An aspartate on a helix, just ahead of a loop with consecutive glycines, marks the binding site on the target, Prophage PssSM-02 from Gammaproteobacteria. All structures and outcomes described here are computed, and none comes from a binding measurement.

Target sequence: MAKPTNAKQFISDLSGGVFANQLGAVISMVSEGVVKNNKKGQIKITLDITRIGDSSQVEIAHTLAYVEPTAKGKRTEDTTSKSPMHFNAGGDVTLFANHTSQLFDEHKQNEDA

Starting minibinder, 71 residues: SRRLRRRHLENFRRHMRRAVRERASLDDFLQFFETHIEAAKKALGGAFDADLRRSYERLYRRFARELRRQQ

Here is the predicted structure of the unmutated complex.
């Protein structure tokens, strides 16, 4: 059975926390626009996931897009960044590879030393 | 601003401490460092100056040393 990814940690790890901070700021800004102008706002998060070469790593291209209502209309922006992560043998995706792979690599390195 | 720069450094430090706790490889540690720096540059624009870069490099070297001791 595939191990589900820890979604809270996964979001927190995108761009080393920069994405989560940006999302927080955007939520506040769009919500303020909605309250002040009584107009609909929108936030979209897009995750495009691709394999990195022939490795077990994936690249998470993450786009944060928003529509902020204003008195005269709206403000629209988006930002895209990329975050590499590991797809582990158990099926979960993590920022750092699981210990099983590190243990085998550590054992080989110790024998060479 | 100073607060925004501090927030980015605090996020970096938090992830570096986790990397040590989880015994991350040096390769994963370097990859994360590069990823965070790229994102921070984009987010901060001109506020990402030489002083901030030196602060990041200082933290990176400190935690990289700790990781080497674990291997």
């Amino acid at each position: 059975m595939a191990k589900p990814t820890n979604a809270k940690q996964f979001i927190s790890d995108l761009s080393g926390g920069v994405f989560a901070n940006q999302l927080g700021a955007v939520i506040s800004m769009v919500s303020e626009g909605v309250v002040k102008n009584n107009k609909k706002g929108q936030i979209k998060i897009t995750l495009d996931i691709t394999r990195i070469g022939d490795s077990s790593q994936v690249e998470i291209a993450h786009t944060l897009a928003y529509v902020e209502p204003t008195a005269k209309g709206k403000r629209t922006e988006d930002t895209t960044s990329k975050s590499p992560m590991h797809f582990n043998a158990g099926g979960d995706v993590t920022l750092f590879a699981n210990h099983t792979s590190q243990l085998f690599d550590e054992h080989k390195q110790n024998e060479d030393a | 601003s100073r607060r925004l720069r501090r927030r980015h450094l605090e996020n970096f430090r938090r992830h570096m401490r986790r990397a040590v706790r989880e015994r991350a490889s040096l390769d994963d540690f370097l990859q994360f460092f590069e990823t965070h720096i790229e994102a921070a540059k984009k987010a901060l624009g001109g506020a990402f100056d030489a002083d901030l870069r030196r602060s990041y490099e200082r933290l990176y070297r400190r935690f990289a040393r700790e990781l080497r001791r674990q291997q």

The binder meets the target mainly through its first two helices. From helix 1, His15 and Arg18 reach that aspartate, target Asp13, while binder Ala19 and the nearby loop residue Ala24 rest on target Phe96. Helix 2 runs from Asp28, beside target His86, past the target's Gly16 loop to Ala39 and Lys42. Each variant is compared with the reference, the best design up to that point.

His15→Arg gives higher predicted affinity and becomes the reference. The histidine hydrogen-bonds to target Asp13 and lies against Gly16. Arginine keeps the Gly16 contact, forms a salt bridge with Asp13 and hydrogen-bonds to both the side chain and backbone of target Ser12. Its reach and positive charge probably suit this acidic, polar end of the target helix.

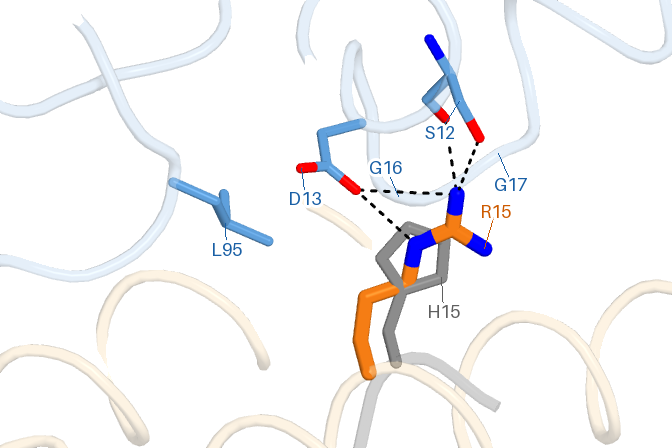
His15→Arg, with the old side chain in gray, the new one in orange, and target Ser12, Asp13, Gly16, Gly17 and Leu95 in blue. The close-ups each come from a single predicted structure, whose polar contacts are dashed; the discussion ignores those that don't recur across predictions.

With Arg15→Leu/His36→Leu, predicted binding is weaker, and neither edit is kept. Both leucines touch target Gly16, but their side chains cannot hydrogen-bond. Position 15 loses its links to target Ser12 and Asp13, and position 36 its bonds to the backbone of target Ser15 and Gly16. Either loss could account for the decline.

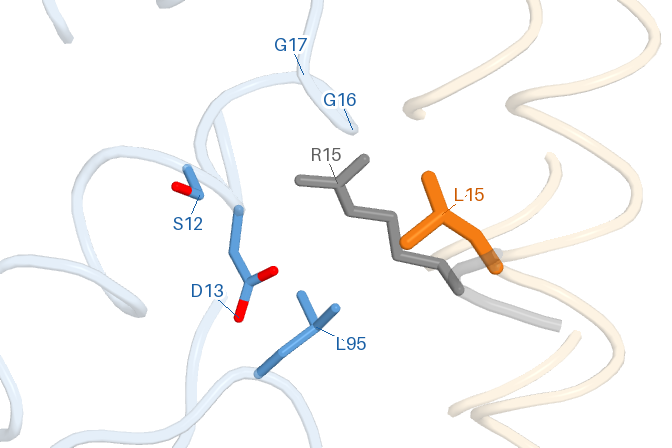
Arg15→Leu beside target Ser12, Asp13 and Gly16.

Ala43→Leu lowers predicted affinity, so the reference stands. The alanine, on helix 2, only grazes target Val18 and Gln22, whereas leucine settles against both. The added contact does not explain the poorer result.

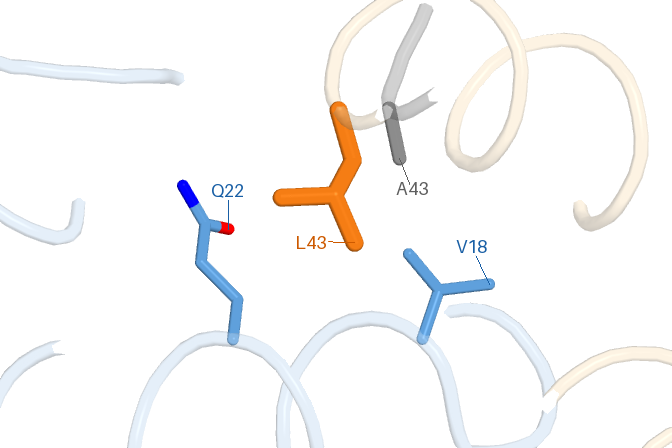
Ala43→Leu with target Val18 and Gln22.

Arg18→Met/Phe32→Leu leaves predicted binding about unchanged and is not adopted. Methionine gives up the salt bridge to target Asp13 and the contact with Gln9, lying on target Phe96 instead. The smaller Leu32 still reaches Phe96 but no longer target Gly16 or Leu95. New packing around Phe96 may offset these losses.

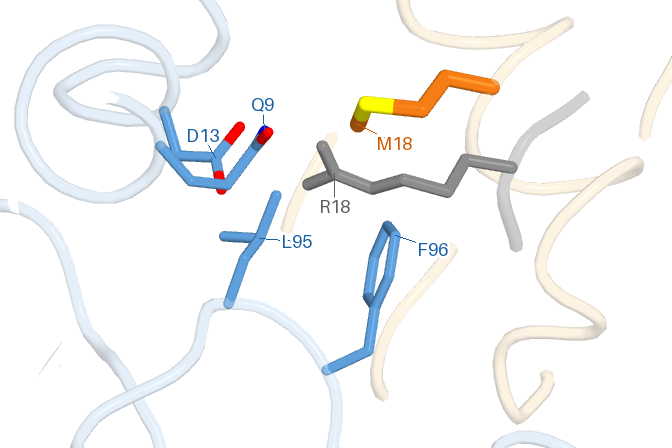
Arg18→Met among target Gln9, Asp13, Leu95 and Phe96.

For Phe32→Met/Ala40→Lys, computed binding goes down and the pair is dropped. Methionine retains target Leu95 and Phe96 but loses Gly16, while lysine presses on target Val18, which the alanine scarcely reaches. The cost could come from losing a rigid ring, from placing a charge near a nonpolar side chain, or from both.

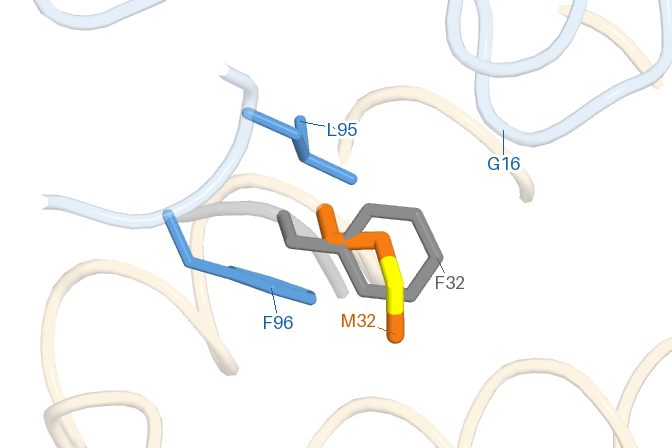
Phe32→Met with target Gly16, Leu95 and Phe96.

Arg15→Tyr/Glu22→Leu has about the same predicted affinity as the reference, which stays. Tyrosine cannot form the salt bridge, yet it hydrogen-bonds to target Asp13 and the Ser12 backbone and lies against target Leu95. Binder Leu22 makes fuller contact with target Phe96 than the glutamate does. A long hydrogen-bond donor may be enough at position 15, although the leucine could be masking a loss.

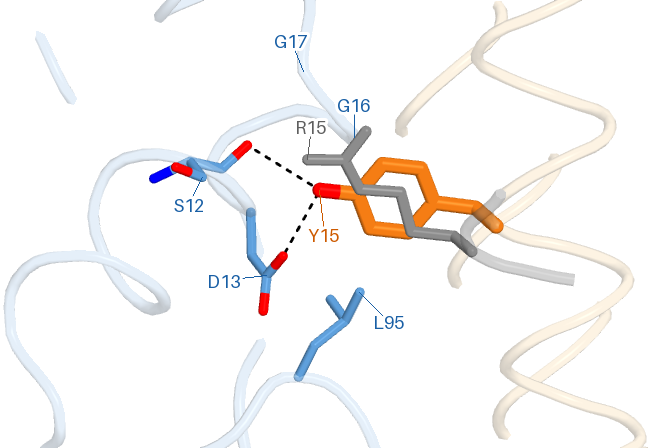
Arg15→Tyr near target Ser12, Asp13, Gly16 and Leu95.

Ala39→Gly reduces predicted binding and is set aside. The alanine's methyl group rests on target Val18, and glycine leaves little of that contact. Glycine also tends to destabilize helices, which may add to the cost.

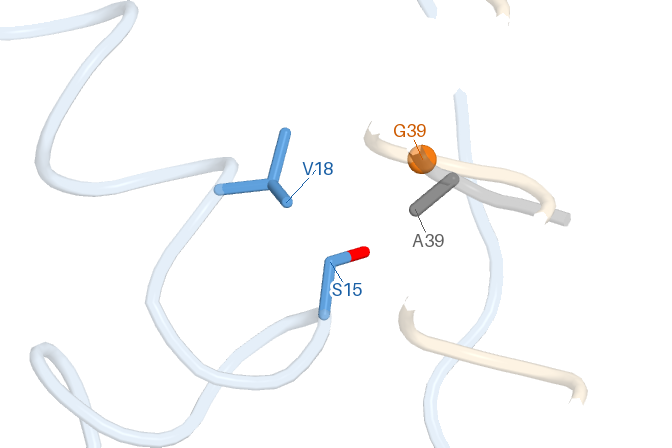
Ala39→Gly opposite target Ser15 and Val18.

After Asp28→Trp/Phe32→Trp, predicted binding is weaker, and the reference holds. Trp28 spreads over target Gln57, Pro84, Met85, His86, Leu95 and Phe96, but forfeits the aspartate's hydrogen bonds to His86 and the backbone of target Ala97. Trp32, despite its size, only brushes the target. Broad coverage seems not to repay the lost bonds and the lost fit of the phenylalanine.

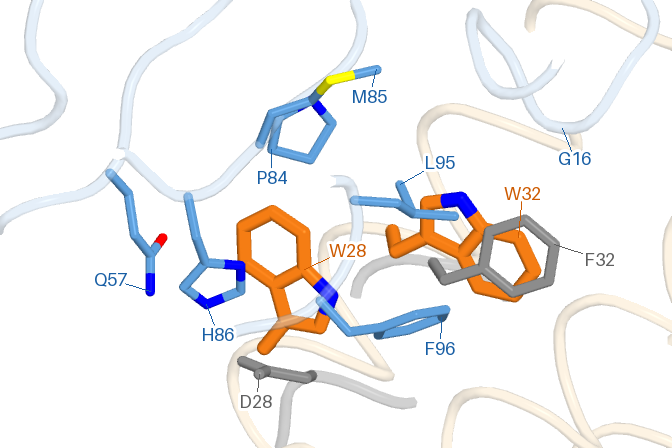
Asp28→Trp/Phe32→Trp with target Gly16, Gln57, Pro84, Met85, His86, Leu95 and Phe96.

Arg18→Asn/Ala19→Ile gives far lower predicted affinity and is discarded. In the reference, Arg18 pairs with target Asp13 and Ala19 sits against target Phe96. The variant cannot be placed reliably on the target, so its contacts are unknown. Asparagine may be too short to replace the arginine, and isoleucine may crowd Phe96.

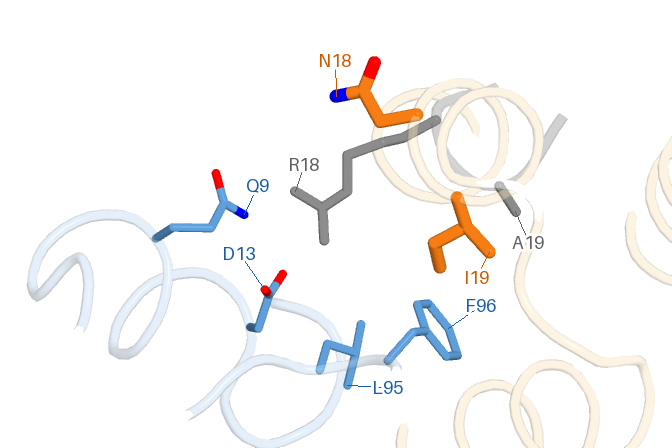
Arg18→Asn/Ala19→Ile shown with target Gln9, Asp13, Leu95 and Phe96.

With His8→Val/Glu38→Arg, computed binding goes up, and both edits enter the reference. Valine fits against target Val18, which the histidine hardly meets, and binder Asn11 gains hydrogen bonds to target Asn21 and the Gly17 backbone. Position 38 has no lasting target contact with either side chain. The nonpolar pairing is a plausible cause, but the charge reversal could also contribute from a distance.

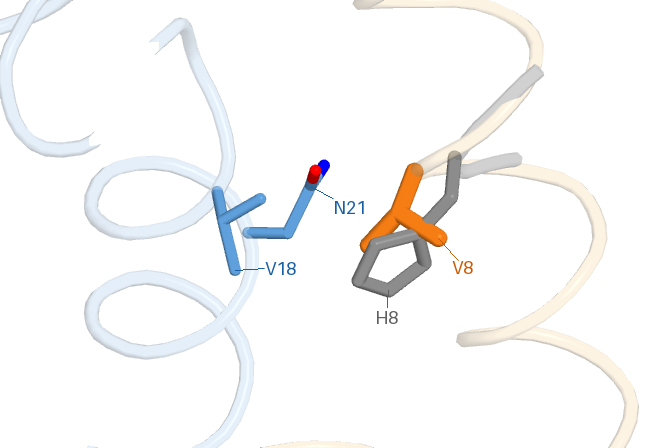
His8→Val next to target Val18 and Asn21.

Arg15→His/Arg38→Glu, which restores two starting residues, weakens predicted binding and is not kept. Histidine manages a hydrogen bond to target Asp13 but loses the salt bridge, the bonds to target Ser12 and the packing against Gly16, Gly17 and Leu95. Position 38 again stays clear of the target. The result agrees with the earlier single edit at position 15.

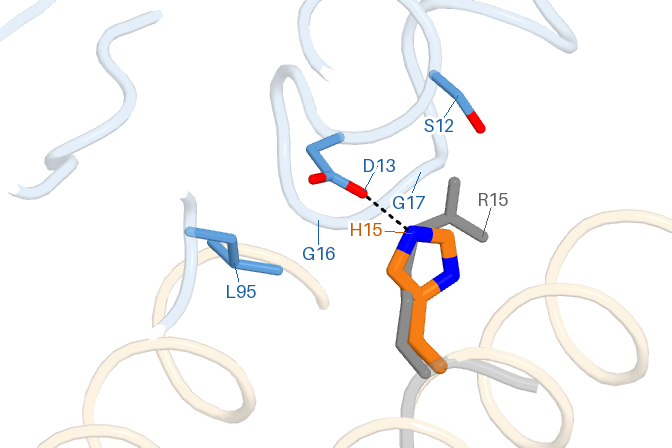
Arg15→His with target Ser12, Asp13, Gly16, Gly17 and Leu95.

Asn11→Ala improves predicted binding and is carried forward. The asparagine's hydrogen bonds to target Asn21 and the Gly17 backbone give way to simple packing against Gly17. Polar groups must shed water to bond at an interface, so those bonds may be worth little. Alanine also favors a helix and probably fits well against the glycine loop.

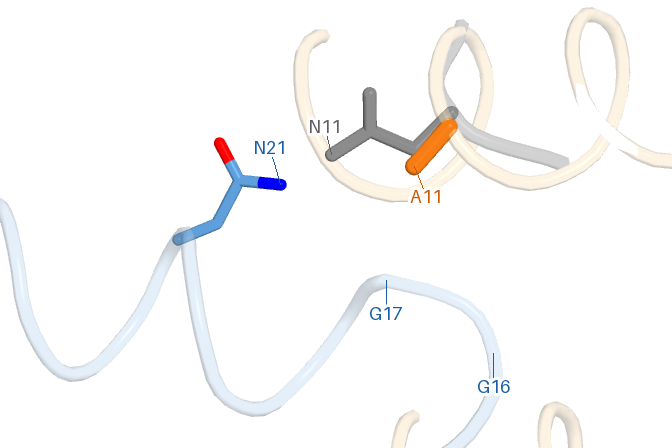
Asn11→Ala facing target Gly16, Gly17 and Asn21.

Under Arg18→Thr, predicted affinity is lower, so arginine stays. Threonine makes no persistent contact, giving up target Gln9 and the Asp13 salt bridge, and binder Arg15 also loses its hydrogen bonds to target Ser12. Since methionine is tolerated here in a paired edit, reach may matter as well as charge.

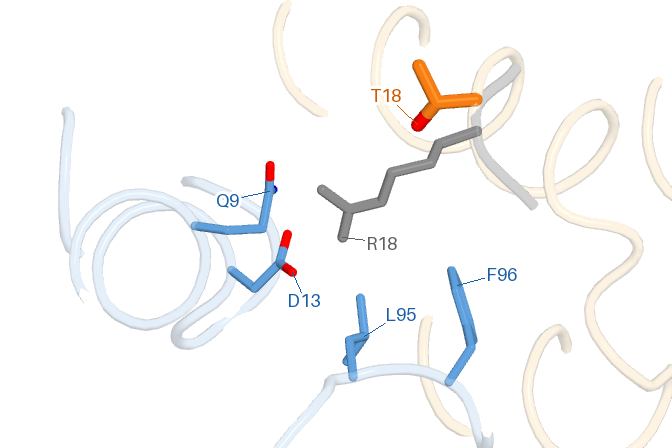
Arg18→Thr alongside target Gln9, Asp13, Leu95 and Phe96.

Ala11→His sends computed binding down and is not adopted. Histidine keeps the contact with target Gly17 and hydrogen-bonds to target Asn21 and the Ser12 backbone. Meanwhile, binder Arg15 loses its own bonds to Ser12 and its contact with target Gly16. The larger side chain appears to compete with its neighbor one helical turn away.

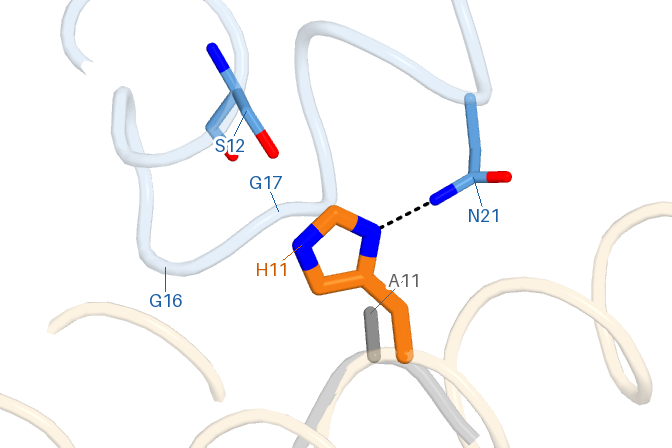
Ala11→His among target Ser12, Gly16, Gly17 and Asn21.

Arg7→Ala/Ala43→Leu yields stronger predicted binding and becomes the reference. Position 7 largely withdraws from target Asn21, Leu43 lies against target Val18 and Gln22, and binder Val8 shifts from Val18 to Asn21. The same leucine makes the same contacts when it lowers predicted affinity on its own. The difference may therefore lie in removing Arg7 or in the edits adopted in between, and this variant cannot separate the two.

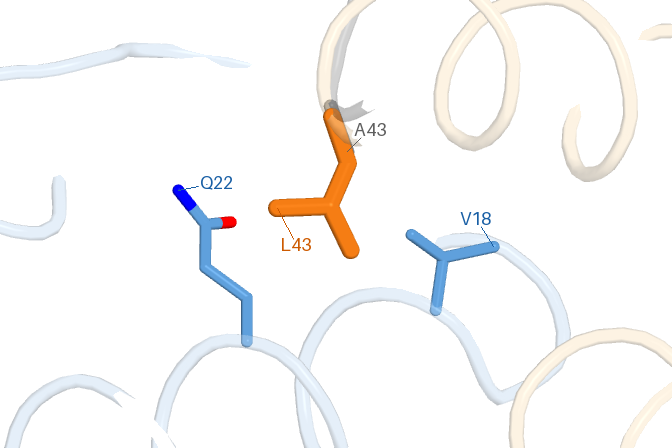
Ala43→Leu beside target Val18 and Gln22.

For Arg18→Val/Asp28→Thr, predicted binding is greatly reduced, and both edits are dropped. No dependable model of the bound variant emerges. The edits remove the arginine that pairs with target Asp13 and the aspartate that bonds to target His86 and Ala97, so both binder helices may lose a polar anchor at once.

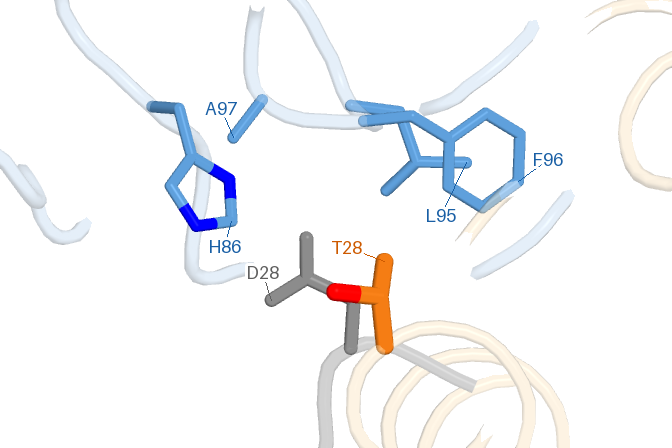
Asp28→Thr with target His86, Leu95, Phe96 and Ala97.

With Ala39→Gly/Gln70→Leu, predicted binding is essentially unchanged, and the reference is retained. Glycine again loses most of the contact with target Val18, while position 70, on helix 3, has no stable target contact before or after. The contacts do not show why glycine is tolerated here but costly as a single edit on an earlier reference.

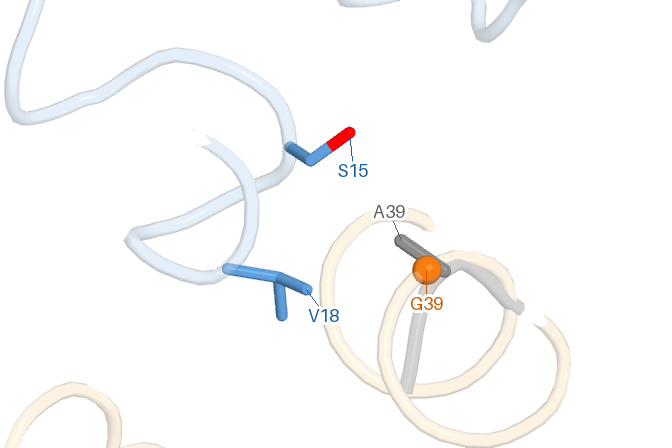
Ala39→Gly near target Ser15 and Val18.

The best design overall carries Arg7→Ala/His8→Val/Asn11→Ala/His15→Arg/Glu38→Arg/Ala43→Leu. Its predicted affinity is far higher than that of the starting design, and its interface is modelled with confidence.

Final sequence: SRRLRRAVLEAFRRRMRRAVRERASLDDFLQFFETHIRAAKKLLGGAFDADLRRSYERLYRRFARELRRQQ

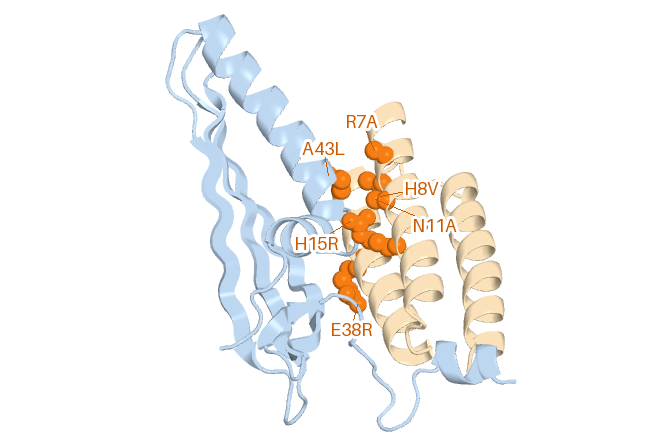
The whole final complex, with the target in pale blue, the binder in pale orange and the side chains that differ from the start as orange spheres.

Against this target, the predictions favor long side chains reaching from helix 1 toward target Asp13. Arginine at binder position 15 joins a salt bridge there with hydrogen bonds to target Ser12, and arginine at 18 pairs with the same aspartate. Tyrosine at 15 and methionine at 18 are tolerated within paired edits, whereas every variant with a short residue at 18 fares worse. Beside the target's glycine loop, position 11 does better as alanine than as asparagine or histidine, despite their hydrogen bonds.

On helix 2, the favored design keeps Asp28 bonded to target His86 and Ala97, Phe32 against target Gly16 and Phe96, and His36 bonded to the Gly16 backbone, though the evidence for each comes from paired edits. Nonpolar residues supply much of the remaining contact: Ala19 on target Phe96, Val8 near target Asn21, and Ala39 and Leu43 on target Val18. The preferences at 39 and 43 depend on the rest of the sequence. The predictions argue against putting leucines at both 15 and 36, putting tryptophans at both 28 and 32, and adding contacts at position 11 that displace those of Arg15.